Designing an antibody Fv against a halobacterial MazF

This site posed a chemical problem: loops rich in aspartate and glutamate lay beside strands bearing tryptophan, proline and leucine. A binder had to cover the greasy patches without stranding the neighbouring charges, which are costly to strip of water. The target was the mRNA interferase MazF from Halobacteria.

Target sequence: MSSVSRGDVVWVTFPDPDDIPDEEFENPHPAVVVQNDTRNQRYDTTIVAPLTTSQDSPEEFADVAVPSTSEGVEEDSIAKLGMLSTVSVPGRIMDQSENSDVWKMGELSASKMNEIEARLEVLLGIA

Starting Fv: VH: QVQLQQSGSELVRPGASVKLSCKASGYNIKNLDIHWVKQRPGQGLEWIGTIYPYNDKTYYDEKFKNKATLTVDTSSSTAFMQLSSLTSEDSAVYFCTRPSPYSRSGSNMRYWGQGTLVTVSA VL: QAVVTQESALTTSPGETVTLTCRSSTGAVTEKNYANWVQEKPDHFFTGLIGDTKKRFPGVPARFSGSLIGHKAALTITGAQTEDESVYFCALYYKKLMVFGGGTKLTVL

Predicted structure:
């Protein structure tokens, strides 16, 4: 129904790894949309990378720093490109229902998304 | 800016109930858990419980299961804690706290409200 | 029910390194306890310092660090400053439940 855009920071309810009704896993969890908008507009699924607590520097190549001073995130964070997930938009991305503009916390800059794309190209073995 | 604004002090009689509020601003209250904490004068901190607004799930310390009730009204962006059957031992400052959104666990306490003083006068 | 124990008081001097500890009655503190450190300043002013054992929150000075040392969670202040004189609480997580330590009063002379 509603679509998301590449670069959106969204709240995602991930499946519990053990599928236990009374979860110990924290949901919802923030993530950035990395799927291109042609697919975001046509299909009910998207691809996200989770955001985690920032560190002084990224730990590995698959970790991309997301500074809160330049990006639409509440705190300095790290996009975990080694943990991509395909998720149902209507099923897994939290509806912020009071306002359509609150489907997301924010969005990443074009330059940050270009950096993510370059890292994904390497990680996926394309280059 | 993230803020947790708590309701003003309460002077109440033994046996009564009181409902404390914690208004969240700068984020959507639905997205993150809220913890409630008690501090009696000159004493340390006690965790009362946690509420997850997205599914209304609550967890309480055993000591508080029959004392405190946690709720959230997402339309007003306000969390509530009701304390029942008040006694002098319930006289304390009560805090709400919210975690950092990007941690592996939502059980951290990054942001704190200013606290609400409850005085139960015998 | 778990009991979390901290030193009741510690004294240090400006420029010194001091370590506060946080012990669990149930056994060794691990990363699954998600140790938190919270600072109380006068008039009930609480701020979070560290979550998830080691993760310093934004705006917290770099002299504060969290770790696991010898079956305990630890808060280390490297190069203590006079404004670090405060009460410090740790909290440990046990499967959706939280338990605070008794707090450590740090004096900086």

Numbering runs sequentially along each chain. Every structure and binding verdict here came from computation, and none from experiment. Each mutant was built on and compared with the reference, meaning the best design up to that point.

1. For this binder, heavy-chain Leu32Ile with Tyr54Gly was predicted to hinder binding severely. The leucine had rested against target Trp11, and the tyrosine had covered target Thr13, Asn27 and Pro28. Glycine cannot replace a ring's surface, but the mutant could not be placed reliably, so the cause remained uncertain.

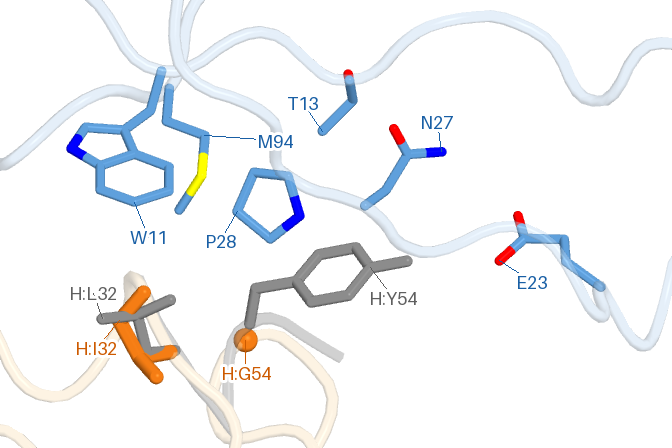
Heavy-chain Tyr54Gly and Leu32Ile are overlaid on the reference pose near target Trp11, Thr13 and Pro28, with old side chains gray, new ones orange and target residues blue. Here and below, any dashes link polar atoms that lie close in one sampled model; the text follows the consensus of the predictions, so the two can differ.

2. Modelling suggested that heavy-chain Asn31Asp, Ser100Phe and Tyr102Gly greatly loosened binding. The asparagine had hydrogen-bonded to target Gln96 and the serine to target Glu75, while the tyrosine in CDR-H3 had nestled among target Pro30, Leu51 and Ser77. No trustworthy complex emerged, though removing that ring and adding an acid near an acidic surface were plausible liabilities.

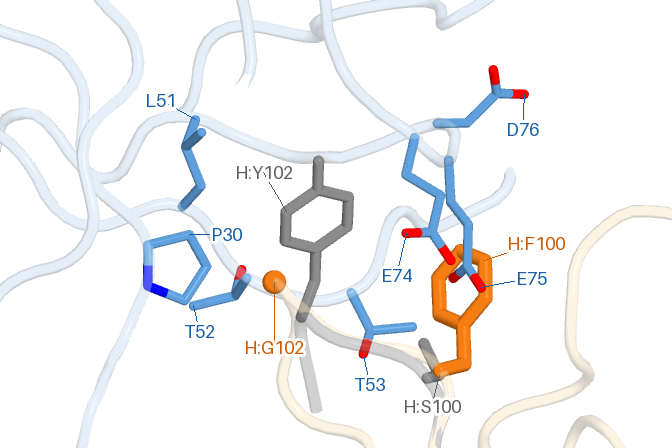
Heavy-chain Tyr102Gly and Ser100Phe are overlaid on the reference pose beside target Pro30, Leu51 and Glu75.

3. Under heavy-chain Ser105Ile with light-chain Lys55Tyr and Tyr93Arg, the predicted interface became stronger. All three positions had only grazed the target. Now the isoleucine leaned on target Glu26, and the arginine in CDR-L3 formed a salt bridge with it. The new CDR-L2 tyrosine lay against target Thr53 and Gln55 and hydrogen-bonded to target Glu75. Any of these could have helped, and all three mutations entered the reference.

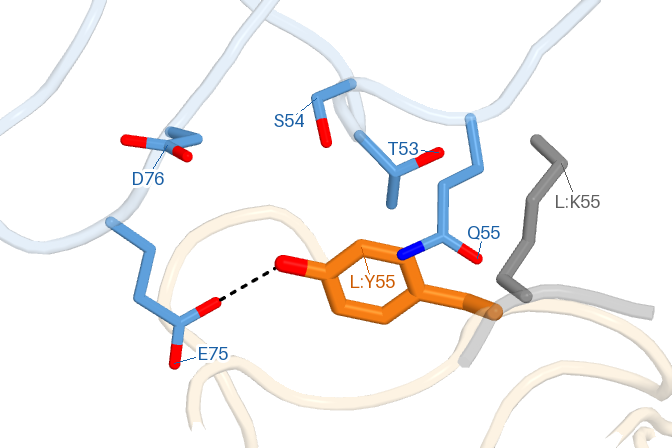
Light-chain Lys55Tyr is shown with target Thr53, Gln55 and Glu75.

4. Here was the call for heavy-chain Ile105Arg with light-chain Tyr55Asn: predicted binding was about flat. The arginine traded packing on target Glu26 for a salt bridge, while the shorter asparagine lost the hydrogen bond to target Glu75. A gain may have offset a loss, and the reference stayed.

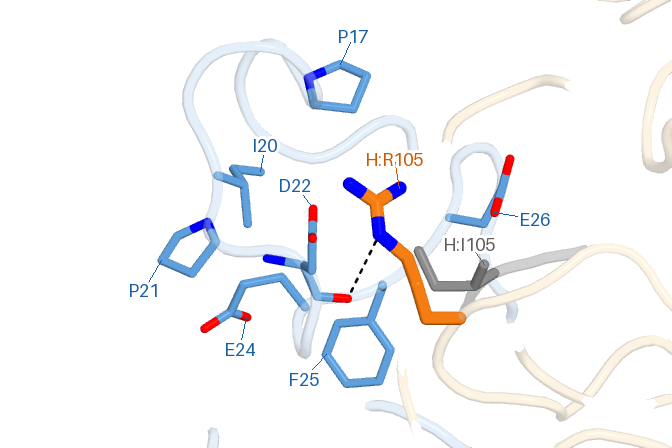
Heavy-chain Ile105Arg is shown with target Asp22, Glu24 and Glu26.

5. Heavy-chain Tyr52Ser and Tyr102His with light-chain Arg56His amounted to a predicted downgrade. The serine lost the tyrosine's contacts with target Glu26 and Asn27. Heavy-chain His102 hydrogen-bonded to target Ser77 but no longer covered target Pro30 and Leu51, perhaps being too small and polar. Light-chain position 56 kept its backbone hydrogen bond to target Gln55.

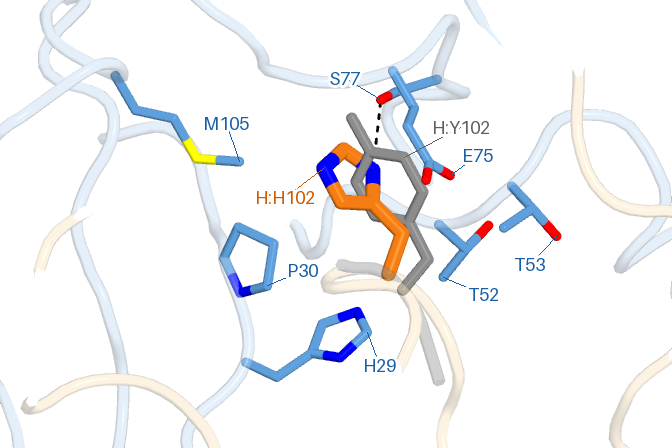
Heavy-chain Tyr102His is shown with target Pro30, Thr52, Thr53 and Ser77.

6. Heavy-chain Asp33Asn and Tyr52Gln with light-chain Phe57Tyr were predicted to help binding. Heavy-chain position 33 switched its hydrogen bonding from target Asn27 to target Glu26, and shedding a negative charge there probably eased repulsion. The glutamine only brushed those residues, suggesting that the old tyrosine was dispensable. Light-chain position 57 had no lasting contact before or after. This mutant became the reference.

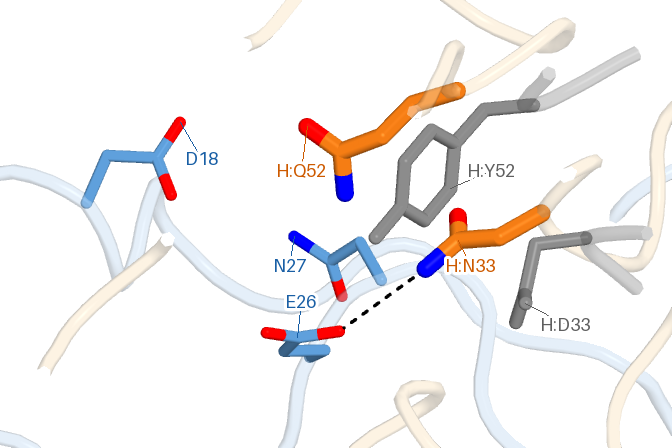
Heavy-chain Tyr52Gln and Asp33Asn are shown with target Asp18, Glu26 and Asn27.

7. The modelled complex suggested that heavy-chain Gly26Thr, Arg104Lys and Arg110Tyr loosened binding. The lysine kept the backbone bond to target Glu26 but lost arginine's contacts with target Glu23, Phe25 and Asp56, so charge alone seemed insufficient there. The tyrosine gave up the salt bridge to target Glu75, and the mutated glycine position stayed out of contact.

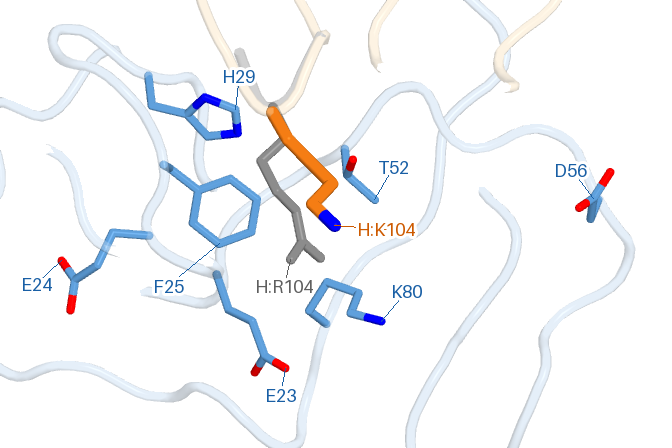
Heavy-chain Arg104Lys is shown with target Glu23, Phe25 and Asp56.

8. Under heavy-chain Gly26Arg, Arg104Leu and Arg110His, the predicted interface became much weaker. The binder shifted, and the leucine settled against target His29 and Thr52, away from the acidic loop. The histidine did not engage target Glu75, and the new arginine only skimmed target Asp101, apparently poor compensation for two well-placed positive charges.

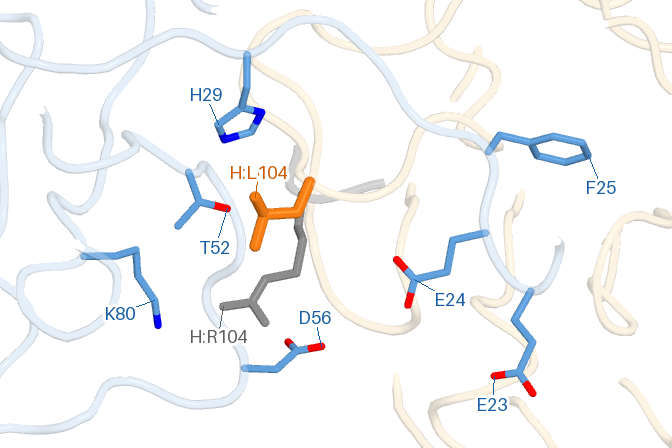
Heavy-chain Arg104Leu is shown with target Glu23, Phe25, His29 and Thr52.

9. For heavy-chain Ser103Tyr with Arg110Pro, the call was that predicted binding went down. The tyrosine packed against target Thr53, but the serine's backbone hydrogen bond to target His29 disappeared. Proline removed the salt bridge to target Glu75 and may also have constrained CDR-H3.

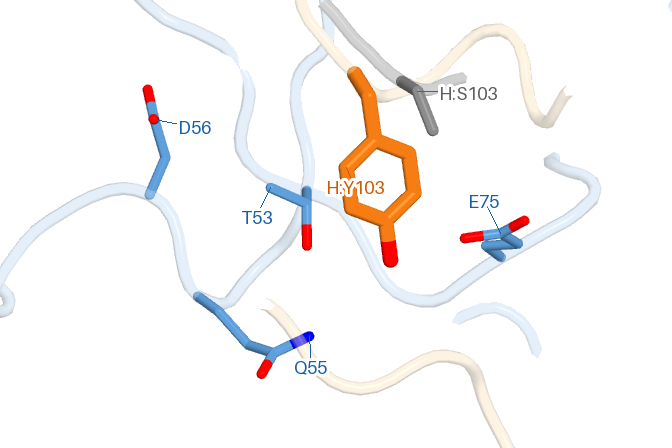
Heavy-chain Ser103Tyr is shown with target Thr53, Gln55 and Asp56.

10. Heavy-chain Asn31Ser and Arg110Asn with light-chain Tyr55Asp came out as a large predicted downgrade. The pose moved, and the serine still touched target Trp11 but lost the hydrogen bond to target Gln96. Both mutated partners of target Glu75 let go, and the new aspartate sat near target Asp56, where like charges should repel.

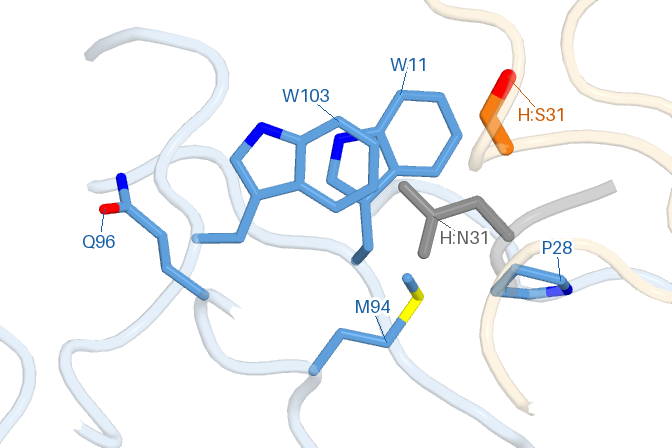
Heavy-chain Asn31Ser is shown with target Trp11, Met94 and Gln96.

11. Heavy-chain Tyr102Asn with Arg110Tyr was predicted to hinder binding badly. In a shifted pose, the asparagine hydrogen-bonded to target Ser77 but abandoned target Pro30, Leu51 and Val73, and the Glu75 salt bridge was gone. Mutant 7 also carried Arg110Tyr and fell less far, hinting that the lost ring mattered, though the other mutations differed.

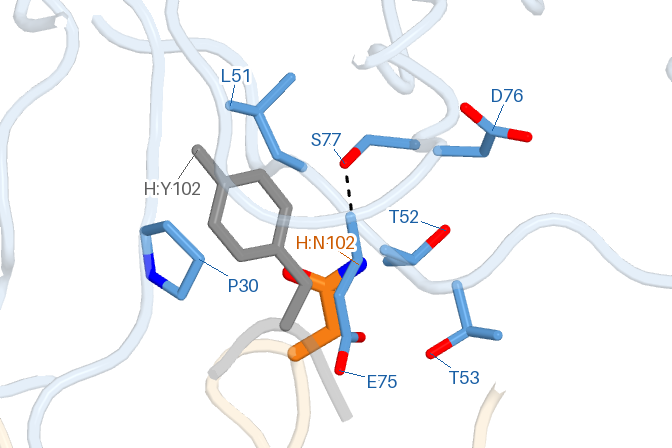
Heavy-chain Tyr102Asn is shown with target Pro30, Leu51, Thr53 and Ser77.

12. Modelling suggested that heavy-chain Tyr59Val with Ser103Leu loosened binding. Heavy-chain position 59 made no lasting contact either way. The leucine, like the tyrosine in mutant 9, gained packing on target Thr53 at the cost of the backbone bond to target His29. Bulk there may have displaced the loop.

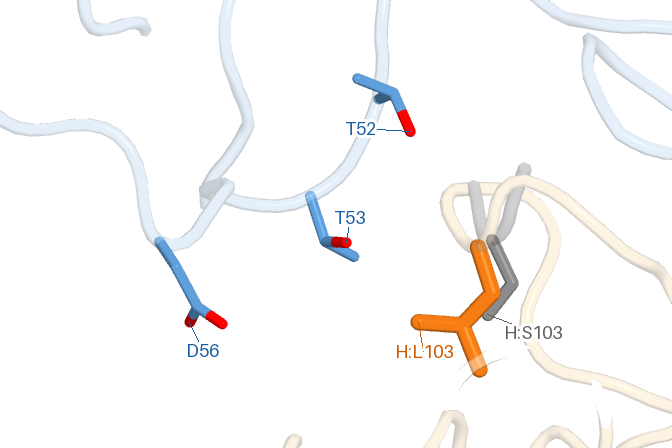
Heavy-chain Ser103Leu is shown with target Thr52, Thr53 and Asp56.

13. Under heavy-chain Asn31Leu, Arg104Ser and Ile105Tyr, the computed interface became far weaker. The leucine reached target Trp11, Met94 and Trp103 but could not hydrogen-bond to target Gln96. The pose shifted, the serine lost the arginine's hold on the acidic loop, and the tyrosine only grazed target Glu26 and its neighbours.

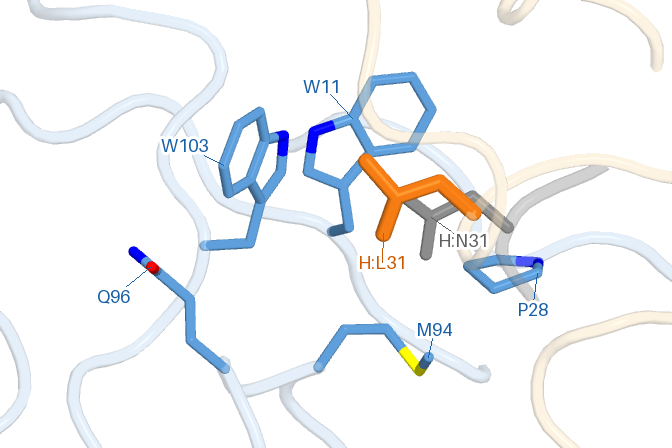
Heavy-chain Asn31Leu is shown with target Trp11, Met94, Gln96 and Trp103.

14. The call for heavy-chain Asn31Thr, Tyr102Met and Ser103Ala was that predicted binding dropped. Methionine still covered target Pro30 and Leu51, but the tyrosine's hydrogen bonds to the backbone of target Thr53 and Glu74 vanished as the binder moved. The threonine and alanine lost the bonds to target Gln96 and His29, respectively. Greasy contact alone seemed inadequate.

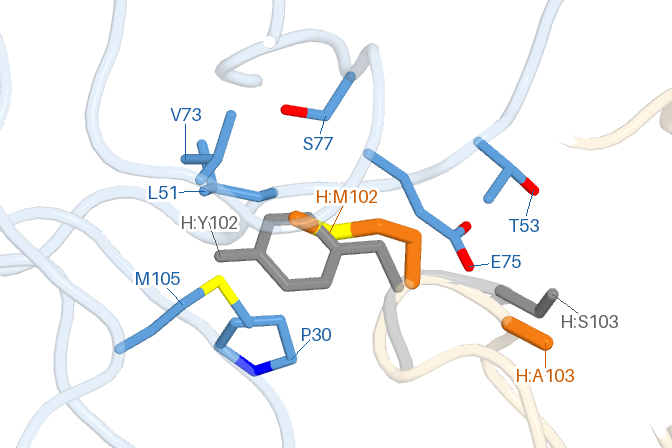
Heavy-chain Tyr102Met and Ser103Ala are shown with target Pro30, Leu51 and Thr53.

15. Heavy-chain Asn31Met with light-chain Lys32Asn and Tyr55Thr represented a predicted downgrade, with a shifted pose. Methionine spread over target Trp11, Pro28 and Met94 without bonding to Gln96. The threonine kept contact with target Thr53 but lost Glu75, and removing the lysine took a positive charge away from target Asp22 and Glu23.

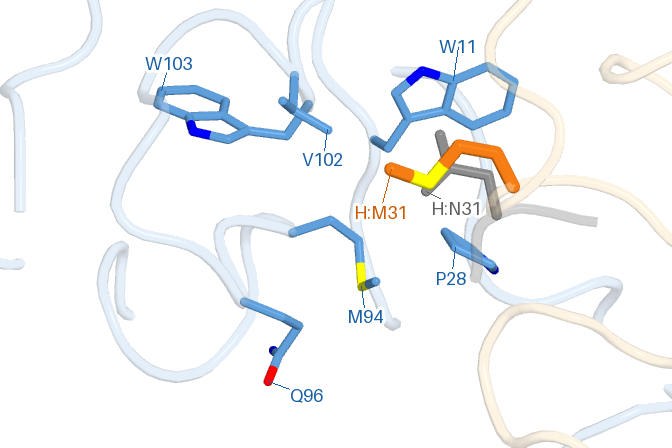
Heavy-chain Asn31Met is shown with target Trp11, Pro28, Met94 and Gln96.

16. For this binder, heavy-chain Ser103Gly with Asn108Asp was predicted to help binding. The glycine lost the backbone bond to target His29, so that bond was apparently not essential. Heavy-chain position 108 had no lasting contact before or after, while light-chain Pro58 regained packing on target Glu75. The contacts explained little, though glycine may have let CDR-H3 settle more comfortably. Both mutations joined the reference.

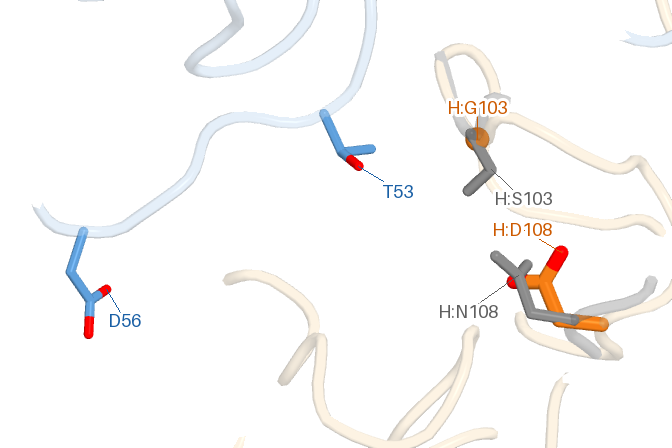
Heavy-chain Ser103Gly and Asn108Asp are shown with target Thr53 and Asp56.

17. Modelling suggested that heavy-chain Tyr54Arg, Ile105Leu and Arg110Trp greatly loosened binding. They replaced side chains that had engaged target Thr13 and Pro28, Glu26, and Glu75, respectively. With no dependable pose, the new contacts could not be judged.

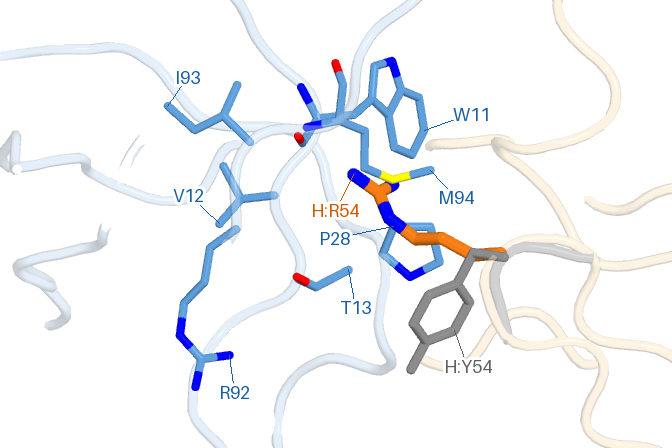
Heavy-chain Tyr54Arg is overlaid on the reference pose near target Trp11, Thr13, Pro28 and Arg92.

The best design overall was mutant 16, with a confidently modelled interface and far better predicted binding than the start. It carried heavy-chain Asp33Asn, Tyr52Gln, Ser103Gly, Ser105Ile and Asn108Asp, plus light-chain Lys55Tyr, Phe57Tyr and Tyr93Arg.

Final Fv: VH: QVQLQQSGSELVRPGASVKLSCKASGYNIKNLNIHWVKQRPGQGLEWIGTIQPYNDKTYYDEKFKNKATLTVDTSSSTAFMQLSSLTSEDSAVYFCTRPSPYGRIGSDMRYWGQGTLVTVSA VL: QAVVTQESALTTSPGETVTLTCRSSTGAVTEKNYANWVQEKPDHFFTGLIGDTKYRYPGVPARFSGSLIGHKAALTITGAQTEDESVYFCALRYKKLMVFGGGTKLTVL

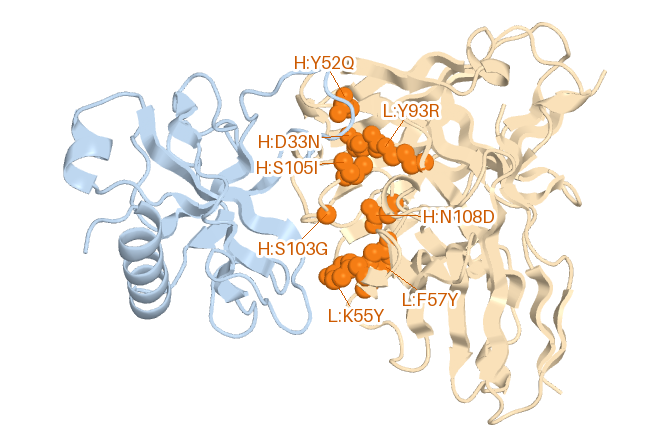
The final complex is shown with the target pale blue, the binder pale orange and side chains that differ from the start as orange spheres.

Every mutant combined mutations, so the lessons for single positions are inferences. The predictions favored aromatic cover for the target's nonpolar patches, with heavy-chain Tyr102 over target Pro30 and Leu51, and heavy-chain Tyr54 over target Thr13 and Pro28. They also favored heavy-chain Asn31, whose amide bonded to target Gln96 while it packed against target Trp11 alongside heavy-chain Leu32 and Pro101.

For the target's acids, the predictions favored positive charges and hydrogen-bond donors. Heavy-chain Arg110 and light-chain Tyr55 held target Glu75. Light-chain Arg93 and Lys96 paired with target Glu26, which also met heavy-chain Ile105 and the backbone of heavy-chain Arg104 and Gly106. Glycine fared best at heavy-chain position 103.

The predictions argued against bulk at heavy-chain position 103, against replacing heavy-chain Asn31, Tyr54, Tyr102, Arg104 or Arg110, and against placing an acid directly opposite a target carboxylate.